# An antibody Fv against a DUF4258 domain-containing protein

A tyrosine on a strand of the DUF4258 domain-containing protein offered an antibody both an aromatic ring to pack against and a hydroxyl to hydrogen-bond with. Around it lay hydrophobic strand residues, a loop bearing an aspartate, and a helix with both acidic and nonpolar side chains. All structures and binding effects described here were computed rather than measured, and may be mistaken.

Target sequence: MGEYLAPHAKEFLFSKHYQEDKDIDTELTINCIYTGKRMLDEEPNKFKSRKKYRCGELIVVYREYGDYYFVITAFWNIRGDKR

Starting Fv: VH: QVQLVQSGAEVKKPGSSVKVSCKASGYTITDDIINWVRQAPGQGLEYLGIILIPEDFTNYNEKFKGRVTITADKSTSTAYMELSSLRSEDTAVYYCARRNIWGSGGGFSPYVWGQGTMVTVSS VL: DVVMTQSPLSLPVTLGQPASISCRSSQSFEGSYGKTNLYWFQQRPGQSPRRLIYQISNRDSGVPDRFSGSGSGTDFTLKISRVEAEDVGVYYCMQFVDNTGTFGQGTKLEIK

The predicted pose of the binder on its target:
Amino acid sequence: MGEYLAPHAKEFLFSKHYQEDKDIDTELTINCIYTGKRMLDEEPNKFKSRKKYRCGELIVVYREYGDYYFVITAFWNIRGDKR
Amino acid sequence: QVQLVQSGAEVKKPGSSVKVSCKASGYTITDDIINWVRQAPGQGLEYLGIILIPEDFTNYNEKFKGRVTITADKSTSTAYMELSSLRSEDTAVYYCARRNIWGSGGGFSPYVWGQGTMVTVSS
Amino acid sequence: DVVMTQSPLSLPVTLGQPASISCRSSQSFEGSYGKTNLYWFQQRPGQSPRRLIYQISNRDSGVPDRFSGSGSGTDFTLKISRVEAEDVGVYYCMQFVDNTGTFGQGTKLEIK
């Protein structure tokens, strides 16, 4: 087994906005949450994570609960190279 | 102790609707995921859908999309499941089950089940 | 569309002997976010279901250590090392992926 003992394994729920308005590879969304740069948002337990991929920078907005991430939205920041 | 108390048994005609309630006792449901699951007589368990109450987010099993509506009333600590266009194969015990969203440490949230509500659909 | 298939569907067991229940998913979740969302439930006669195992192999509080879960990919197993009379009931695997859950058909465990 190659897995280390992480503090907890999370489950994911995806908002309707994430599912309907954008067609983003969910594997990238999850990868971004786990390995991207996490930033605080204005509300408690709400975060943004960002990570650069070949097609641009992915930004994921989500809430973290005990057992769950609730993915609110995700989008590509095509101009993120200059920001 | 946390309990979920469901509404009583119902007998319905095909084509009608049923609305089952699930009232939390001993706490408010503001921080819950409420799951709805049914079991036809002598059969297995089948998911209807969920509501993530703090986000007011619902998701339904595709088999029941268009016929199922799940809601919650935070002021009365009560969740509801409504199934429309009833058919005889909808005869089942309907369960609500809760999971607290703030549980941590490997996904340990208490999983509390209601007692079930028998819904019988017959002509 | 995920289908969960259990075997056996009927499992008569002698008290004190081991029992093993298989659960197979129609889709592999290896390398996917759904890999850890496999659960086992017990439903004793006349009762509501009770969660036993979450995330493949973790026992819920109050679940005896004679229950264990394992598996990966599409194949998962619930084992009871020494069956007791109180273990009579129906056991369900369930996978929660893409905001929905899918149960297996159930395995009825009986004392013979």

Antibody residues carry the prefix H: for the heavy chain or L: for the light chain, and unprefixed residues belong to the target, including that tyrosine, Tyr68. Numbering is sequential along each chain and follows no antibody scheme. Each variant was made from the current lead, initially the starting Fv, and its substitutions were kept only if predicted binding improved.

## CDR-H3 and the light-chain contacts

The predicted affinity of H:p.Ile101Glu + L:p.Gln55His, set against the current lead, came out about even. In CDR-H3, H:Ile101 had packed against Tyr65 and shared a backbone hydrogen bond with Gly66, whereas glutamate found no lasting partner. In CDR-L2, histidine exchanged a hydrogen bond to the Ala9 backbone for one to Glu11. The pose shifted, and new packing on Tyr65 and Gly66 may have offset the losses, which included the bond from L:Tyr39 to Glu11.

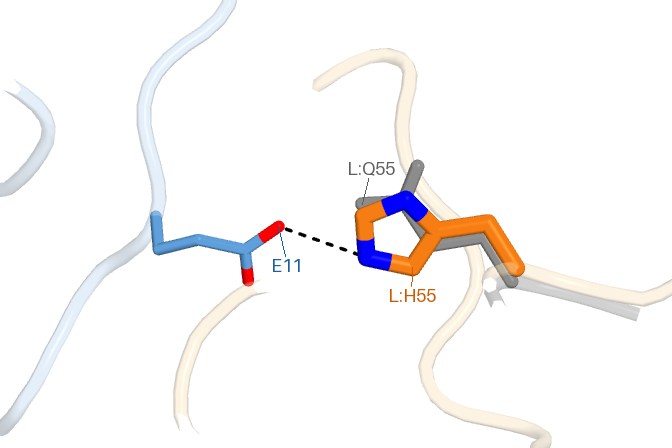
L:p.Gln55His beside Glu11, with the old binder laid onto the new pose, the old side chain in gray, the new one in orange and the target in blue. These views use one predicted model apiece and draw its polar contacts as dashes; some don't hold up in repeat predictions, and the text doesn't count them.

When H:p.Ser109Tyr was tried, modelled binding held roughly steady. The CDR-H3 serine had hydrogen-bonded to Asp67, while tyrosine made no persistent contact. That bond appeared dispensable, perhaps because other parts of the loop also engaged Asp67.

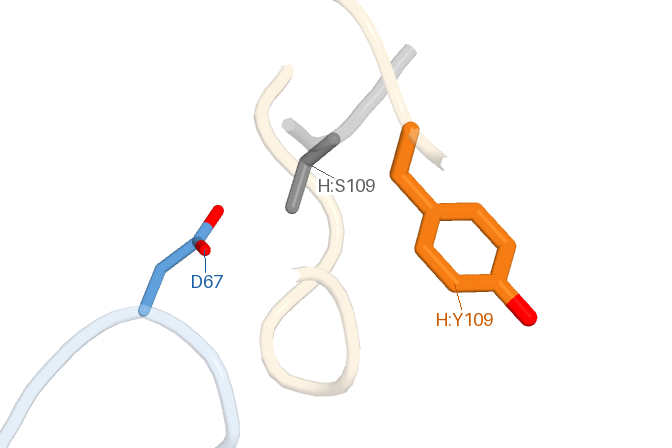
H:p.Ser109Tyr with target Asp67.

Had L:p.Asn99Trp been adopted, the target would have been held far more weakly, by prediction. In CDR-L3, L:Asn99 had rested on Leu13 and hydrogen-bonded to the backbone of Phe14. A small amide suits exposed strand backbone, and a bulky indole probably could not take its place, although the variant gave no reliable pose to confirm this.

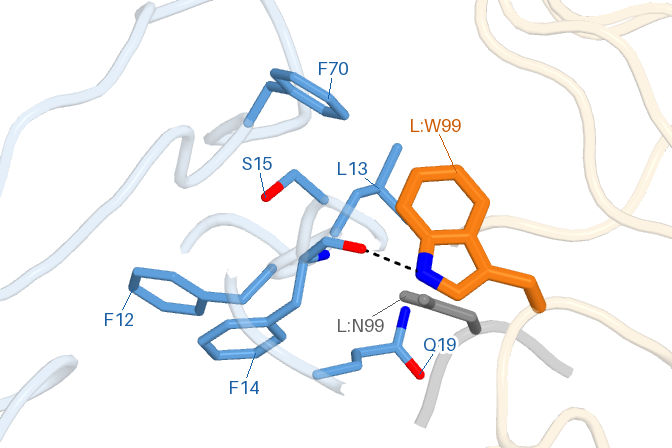
L:p.Asn99Trp among target Phe12, Leu13, Phe14 and Gln19.

The model indicated that H:p.Gly103Arg + L:p.Phe96Met left the interface about as strong as before. Arginine gave up the glycine's backbone hydrogen bond with Asp67, and methionine in CDR-L3 lost the ring's packing on Leu13, merely grazing Glu11. New hydrogen bonds from H:Ser104 to Gly66 and from H:Gly106 to Asp67 suggested that the glycine-rich CDR-H3 could compensate.

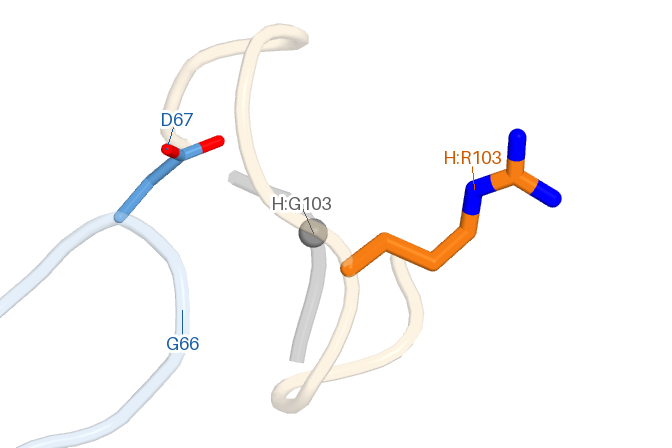
H:p.Gly103Arg beside target Gly66 and Asp67.

For L:p.Gly31Asn + L:p.Asn99Phe, computed affinity came out behind that of the current lead. L:Gly31 in CDR-L1 had only brushed Glu27, and the new complex could not be placed with confidence. Loss of the amide that bonded to Phe14 was a plausible cause, though the pairing left the blame unassigned.

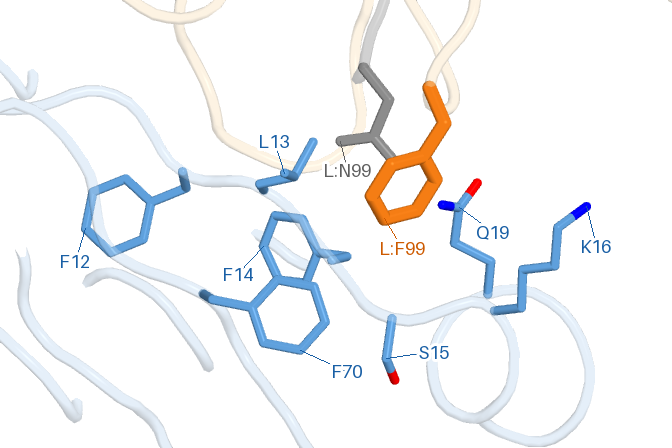
L:p.Asn99Phe with the target stretch from Phe12 to Lys16.

## The heavy-chain loops over the strands

With H:p.Glu55Met + H:p.Phe57Leu, binding dropped sharply in the model. In CDR-H2, H:Glu55 had formed a salt bridge with Arg63, hydrogen-bonded to Tyr65 and leaned on Phe70, while H:Phe57 had covered Phe14, Ser15, Lys16 and Phe70. No dependable pose emerged, but removing both a complementary charge and a broad aromatic surface presumably undermined this patch.

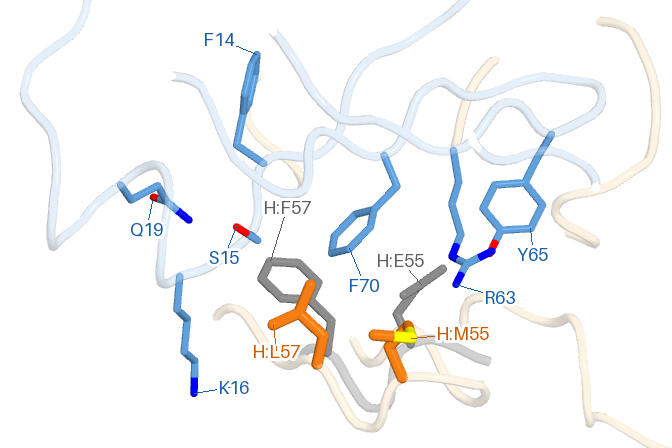
H:p.Glu55Met + H:p.Phe57Leu laid onto the earlier pose, near target Phe14, Arg63, Tyr65 and Phe70.

An Fv carrying H:p.Ser104His was expected to hold the target about equally tightly. Serine had only skimmed Asp67, and histidine did little more at Gly66 and Asp67. This CDR-H3 position seemed peripheral enough to accept a ring without profiting from it.

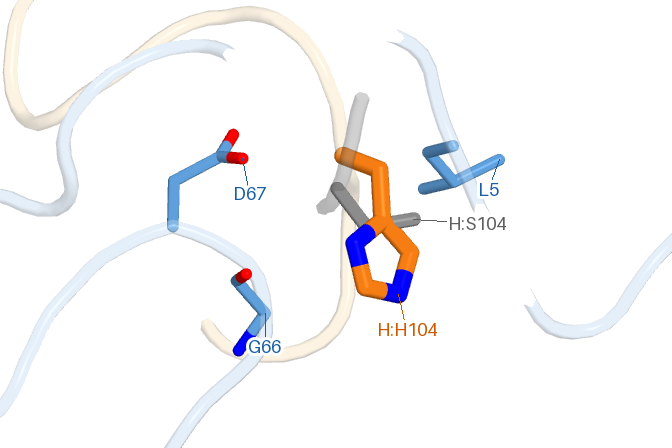
H:p.Ser104His with target Leu5, Gly66 and Asp67.

According to the model, H:p.Arg99Met + H:p.Gly105Val + L:p.Asn99Val greatly weakened the interface. H:Arg99 in CDR-H3 had formed salt bridges with Glu11 and Asp67, besides packing against Tyr68 and hydrogen-bonding to it, while H:Gly105 had scarcely reached His8. Nonpolar replacements could reproduce neither the arginine's charge pairing nor the bond from L:Asn99 to Phe14. The resulting pose was uncertain, and the individual costs could not be separated.

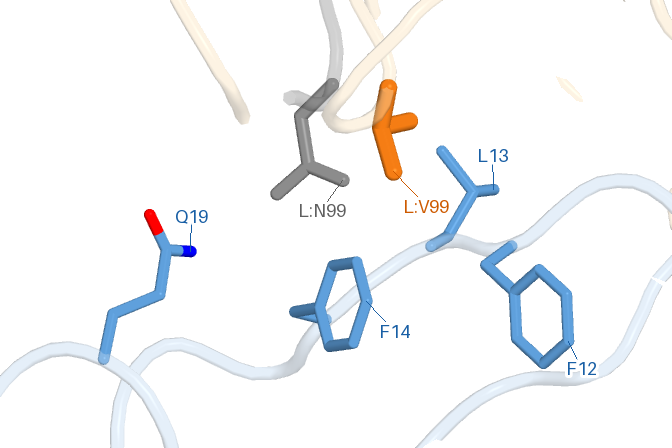
L:p.Asn99Val laid onto the earlier pose, beside target Phe12, Leu13, Phe14 and Gln19.

The predicted affinity of H:p.Glu55Trp fell far behind that of the current lead. This substitution isolated the carboxylate that had paired with Arg63 and Tyr65. Tryptophan removed the charge and added bulk, and without a trustworthy pose either could have explained the loss.

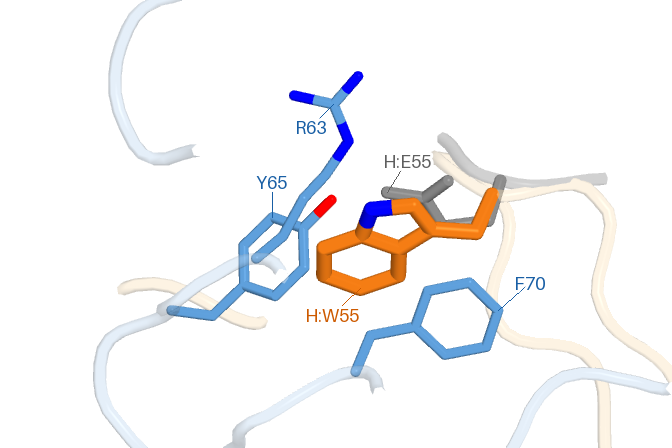
H:p.Glu55Trp laid onto the earlier pose, facing target Arg63, Tyr65 and Phe70.

When H:p.Ile33Tyr + H:p.Leu52Asn was tried, computed binding dropped. H:Ile33 in CDR-H1 had lain against Tyr68, and H:Leu52 in CDR-H2 against Phe70. Enlarging one aliphatic side chain while making the other polar may have spoiled the fit to these rings, but the new arrangement remained unresolved.

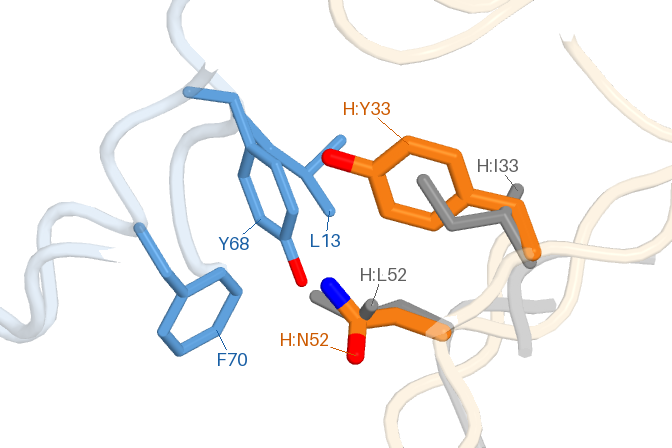
H:p.Ile33Tyr + H:p.Leu52Asn with target Leu13, Tyr68 and Phe70.

## CDR-L1, the helix and the Asp67 loop

Had H:p.Glu55Asp + H:p.Phe108Gly + L:p.Tyr33Asn been adopted, the predicted grip would have been much the same. Aspartate preserved the glutamate's contacts with Arg63, Tyr65 and Phe70, suggesting that charge mattered more there than length. H:Phe108 had only grazed Asp67, as did the glycine. In CDR-L1, asparagine traded the tyrosine's packing on Phe12 and Ile30 for contact with Tyr34. The starting Fv remained the current lead.

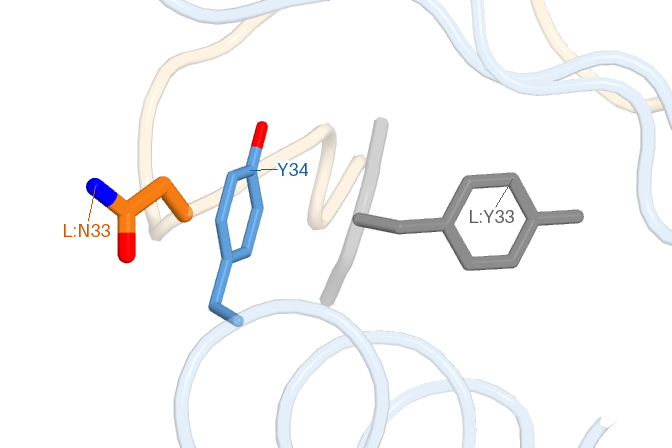
L:p.Tyr33Asn beside target Tyr34, with the old binder laid onto the new pose.

The model indicated that L:p.Thr36Phe strengthened the interface. Threonine at this CDR-L1 position had made only glancing contact with Lys10, whereas phenylalanine packed against Leu5 near the target's amino terminus. The larger hydrophobic side chain probably buried surface beyond the threonine's reach. This variant became the current lead.

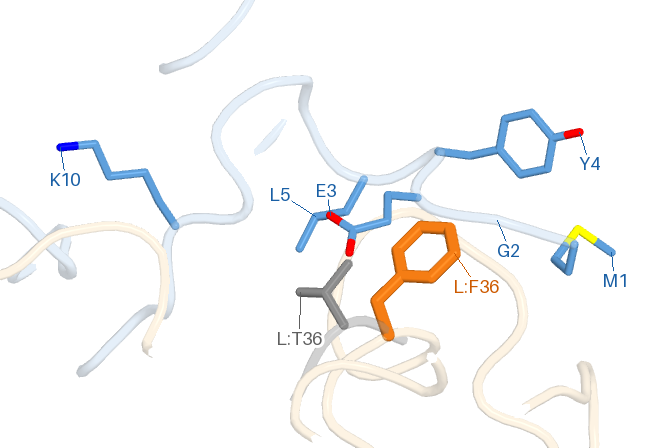
L:p.Thr36Phe with target Met1 through Leu5 and Lys10.

Set against that lead, the modelled affinity of H:p.Asn100His + H:p.Ser109His + L:p.Glu30Arg came out behind. The replaced residues had been marginal in the current lead, the heavy-chain pair near Asp67 and L:Glu30 near Glu27, and their successors added no firm contact. The pose shifted, however, and although H:Arg99 gained packing on Glu11, it lost its salt bridge to Asp67, while H:Ile101 lost its backbone bond to Gly66. The cost therefore seemed indirect.

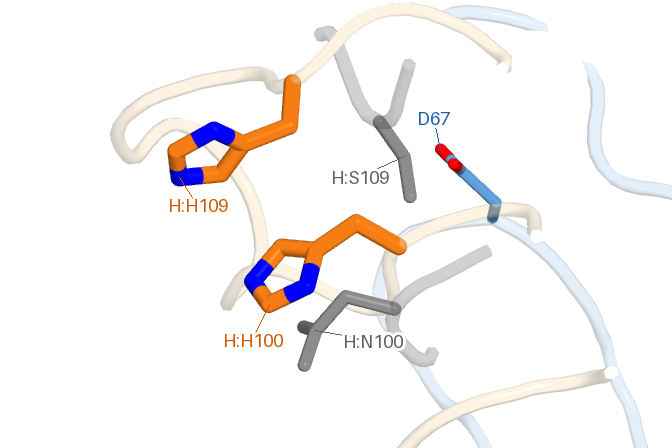
H:p.Asn100His + H:p.Ser109His near target Asp67.

With H:p.Ile101Val + L:p.Gly34Arg, predicted binding rose greatly. Valine retained the packing on Tyr65 and the backbone bond with Gly66, though not one that isoleucine had by then made with Asp67. L:Gly34 had lacked a stable contact, but arginine lay against Phe12 and Ile30 and formed a salt bridge with Glu27 on the helix. Its long hydrocarbon stem and charged tip suited this mixed surface, making it the likelier contributor, although neither substitution was tested alone. Both passed into the current lead.

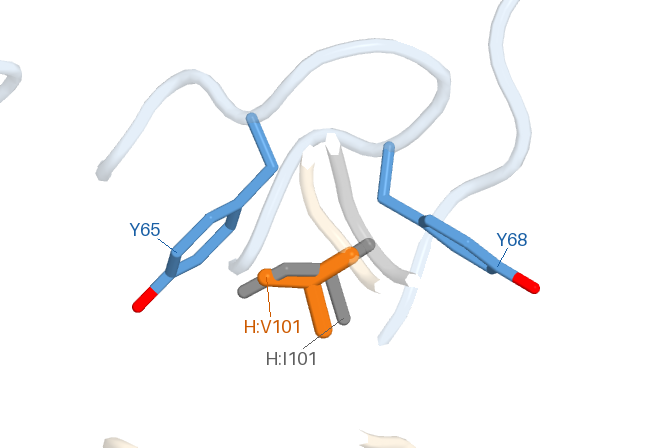
H:p.Ile101Val beside target Tyr65 and Tyr68.

## Around Leu13 and Tyr68

Adopting H:p.Ile33Tyr + H:p.Ile50Phe + H:p.Arg99Phe would have loosened the hold on the target, by prediction. The new tyrosine reached Leu13 as well as Tyr68, and H:Phe50 turned a faint contact with Leu13 into firm packing. H:Phe99, however, kept neither the arginine's salt bridge to Glu11 nor its contacts with Tyr68. The pose moved, and H:Val101 came away from Tyr65 and Gly66. The added aromatic packing apparently did not repay these losses.

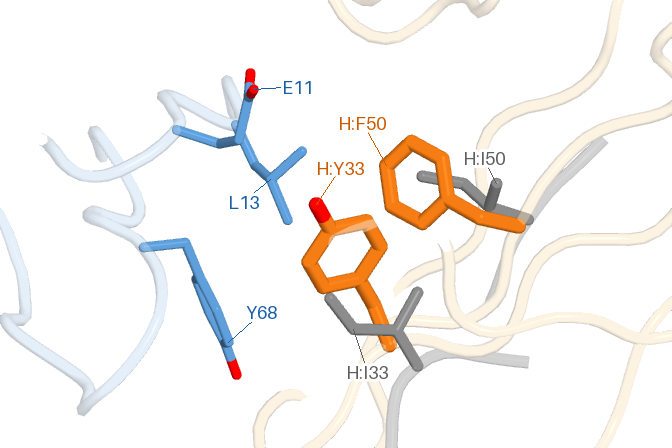
H:p.Ile33Tyr + H:p.Ile50Phe with target Glu11, Leu13 and Tyr68.

In the model, H:p.Ser104Thr left the strength of the interface essentially intact. Serine had no persistent contact in the current lead, and threonine, larger by a methyl group, settled against Gly66. So modest a contact seemed to add little, and serine was retained.

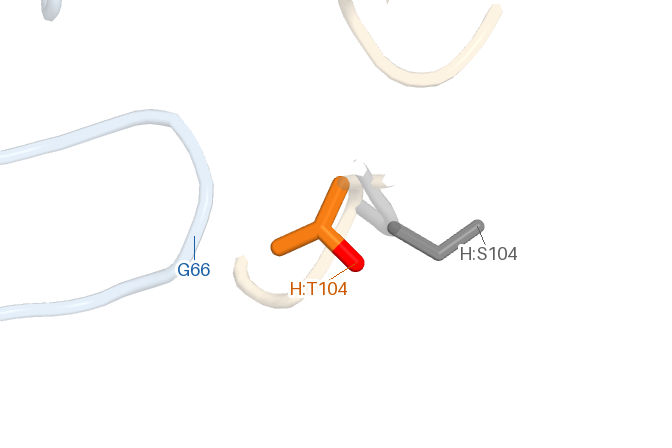
H:p.Ser104Thr beside target Gly66.

The computed affinity of L:p.Asn99Ile came out far behind that of the current lead. Asparagine had packed against Leu13 and Phe14 and bonded to the Phe14 backbone, and isoleucine maintained none of this. Since the two are broadly similar in size, the result pointed to a need for the amide, consistent with the variants carrying tryptophan, phenylalanine or valine here.

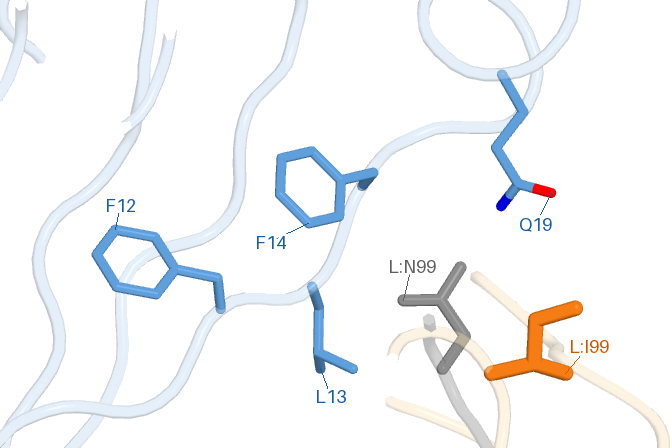
L:p.Asn99Ile among target Phe12, Leu13, Phe14 and Gln19.

When H:p.Leu52Asp + H:p.Phe108Leu + H:p.Tyr111Asp was tried, modelled binding rose. H:Asp52 exchanged the leucine's packing on Phe70 for contact with Leu13 and a hydrogen bond to Tyr68, whose hydroxyl is a natural partner for a carboxylate. H:Phe108 had by now been resting on Glu11 and Asp67, whereas leucine lay against Glu11, Leu13 and Tyr68, plausibly a better setting for a nonpolar side chain. Neither H:Tyr111 nor its replacement engaged the target steadily. Elsewhere, H:Gly107 gained a backbone hydrogen bond to Asp67, and L:Gln55 bonded to Glu11. The substitutions were kept together, and none could be credited alone.

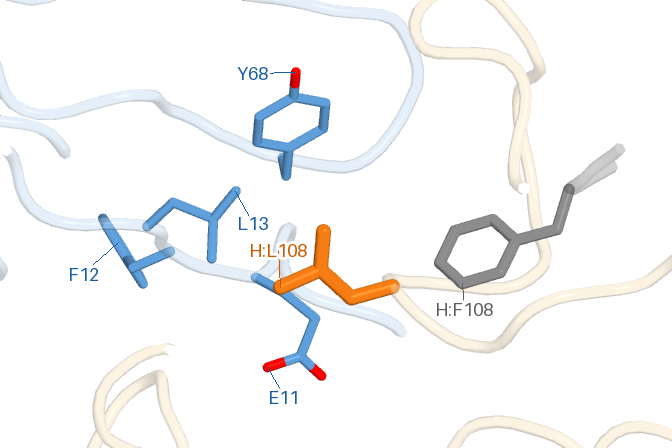
H:p.Phe108Leu with target Glu11, Phe12, Leu13 and Tyr68, the old binder laid onto the new pose.

## The interface as a whole

The best design combined H:p.Leu52Asp + H:p.Ile101Val + H:p.Phe108Leu + H:p.Tyr111Asp + L:p.Gly34Arg + L:p.Thr36Phe. It was predicted to bind far better than the starting Fv, and its interface was modelled with confidence.

Final Fv: VH: QVQLVQSGAEVKKPGSSVKVSCKASGYTITDDIINWVRQAPGQGLEYLGIIDIPEDFTNYNEKFKGRVTITADKSTSTAYMELSSLRSEDTAVYYCARRNVWGSGGGLSPDVWGQGTMVTVSS VL: DVVMTQSPLSLPVTLGQPASISCRSSQSFEGSYRKFNLYWFQQRPGQSPRRLIYQISNRDSGVPDRFSGSGSGTDFTLKISRVEAEDVGVYYCMQFVDNTGTFGQGTKLEIK

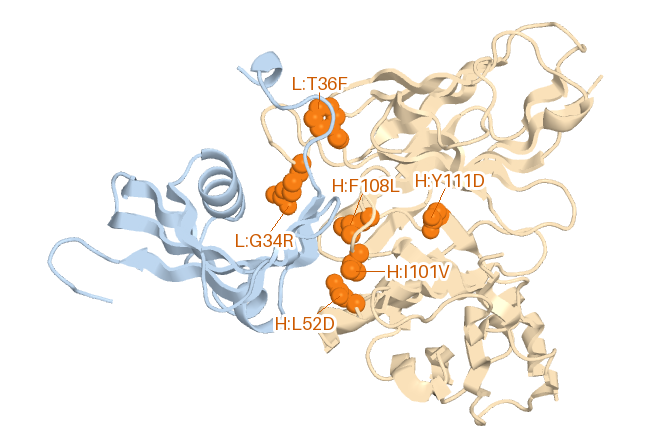
The whole final complex, with the target in pale blue, the binder in pale orange and the side chains that differ from the start as orange spheres.

The predictions most clearly favored a small amide at L:Asn99, facing the Phe14 backbone, and a carboxylate at H:Glu55, facing Arg63 and Tyr65, where aspartate also appeared to serve. Around these they favored nonpolar cover for the strands, supplied by H:Ile33, H:Ile50, H:Phe57 and H:Leu108, with H:Asp52 as a polar partner for Tyr68. CDR-H3 met Tyr65 through H:Val101 and H:Trp102, and held Gly66 and Asp67 through its backbone. In CDR-L1, the model preferred side chains with reach: aromatic L:Phe36, which finally rested on Ala9, and cationic L:Arg34, spanning Phe12, Ile30 and Glu27. Of the retained substitutions, only L:p.Thr36Phe had been shown to help the prediction by itself.

The predictions disfavored hydrophobic replacements for L:Asn99 or H:Glu55. Combinations that removed H:Arg99 or enlarged H:Ile33 to tyrosine also fared poorly, although neither change was isolated and the arginine was not among the final design's main contacts. Single changes at H:Ser104 and H:Ser109 made little difference. Overall, the model favored adding packing and complementary charge where the binder had made little contact, while preserving the polar groups already matched to the target.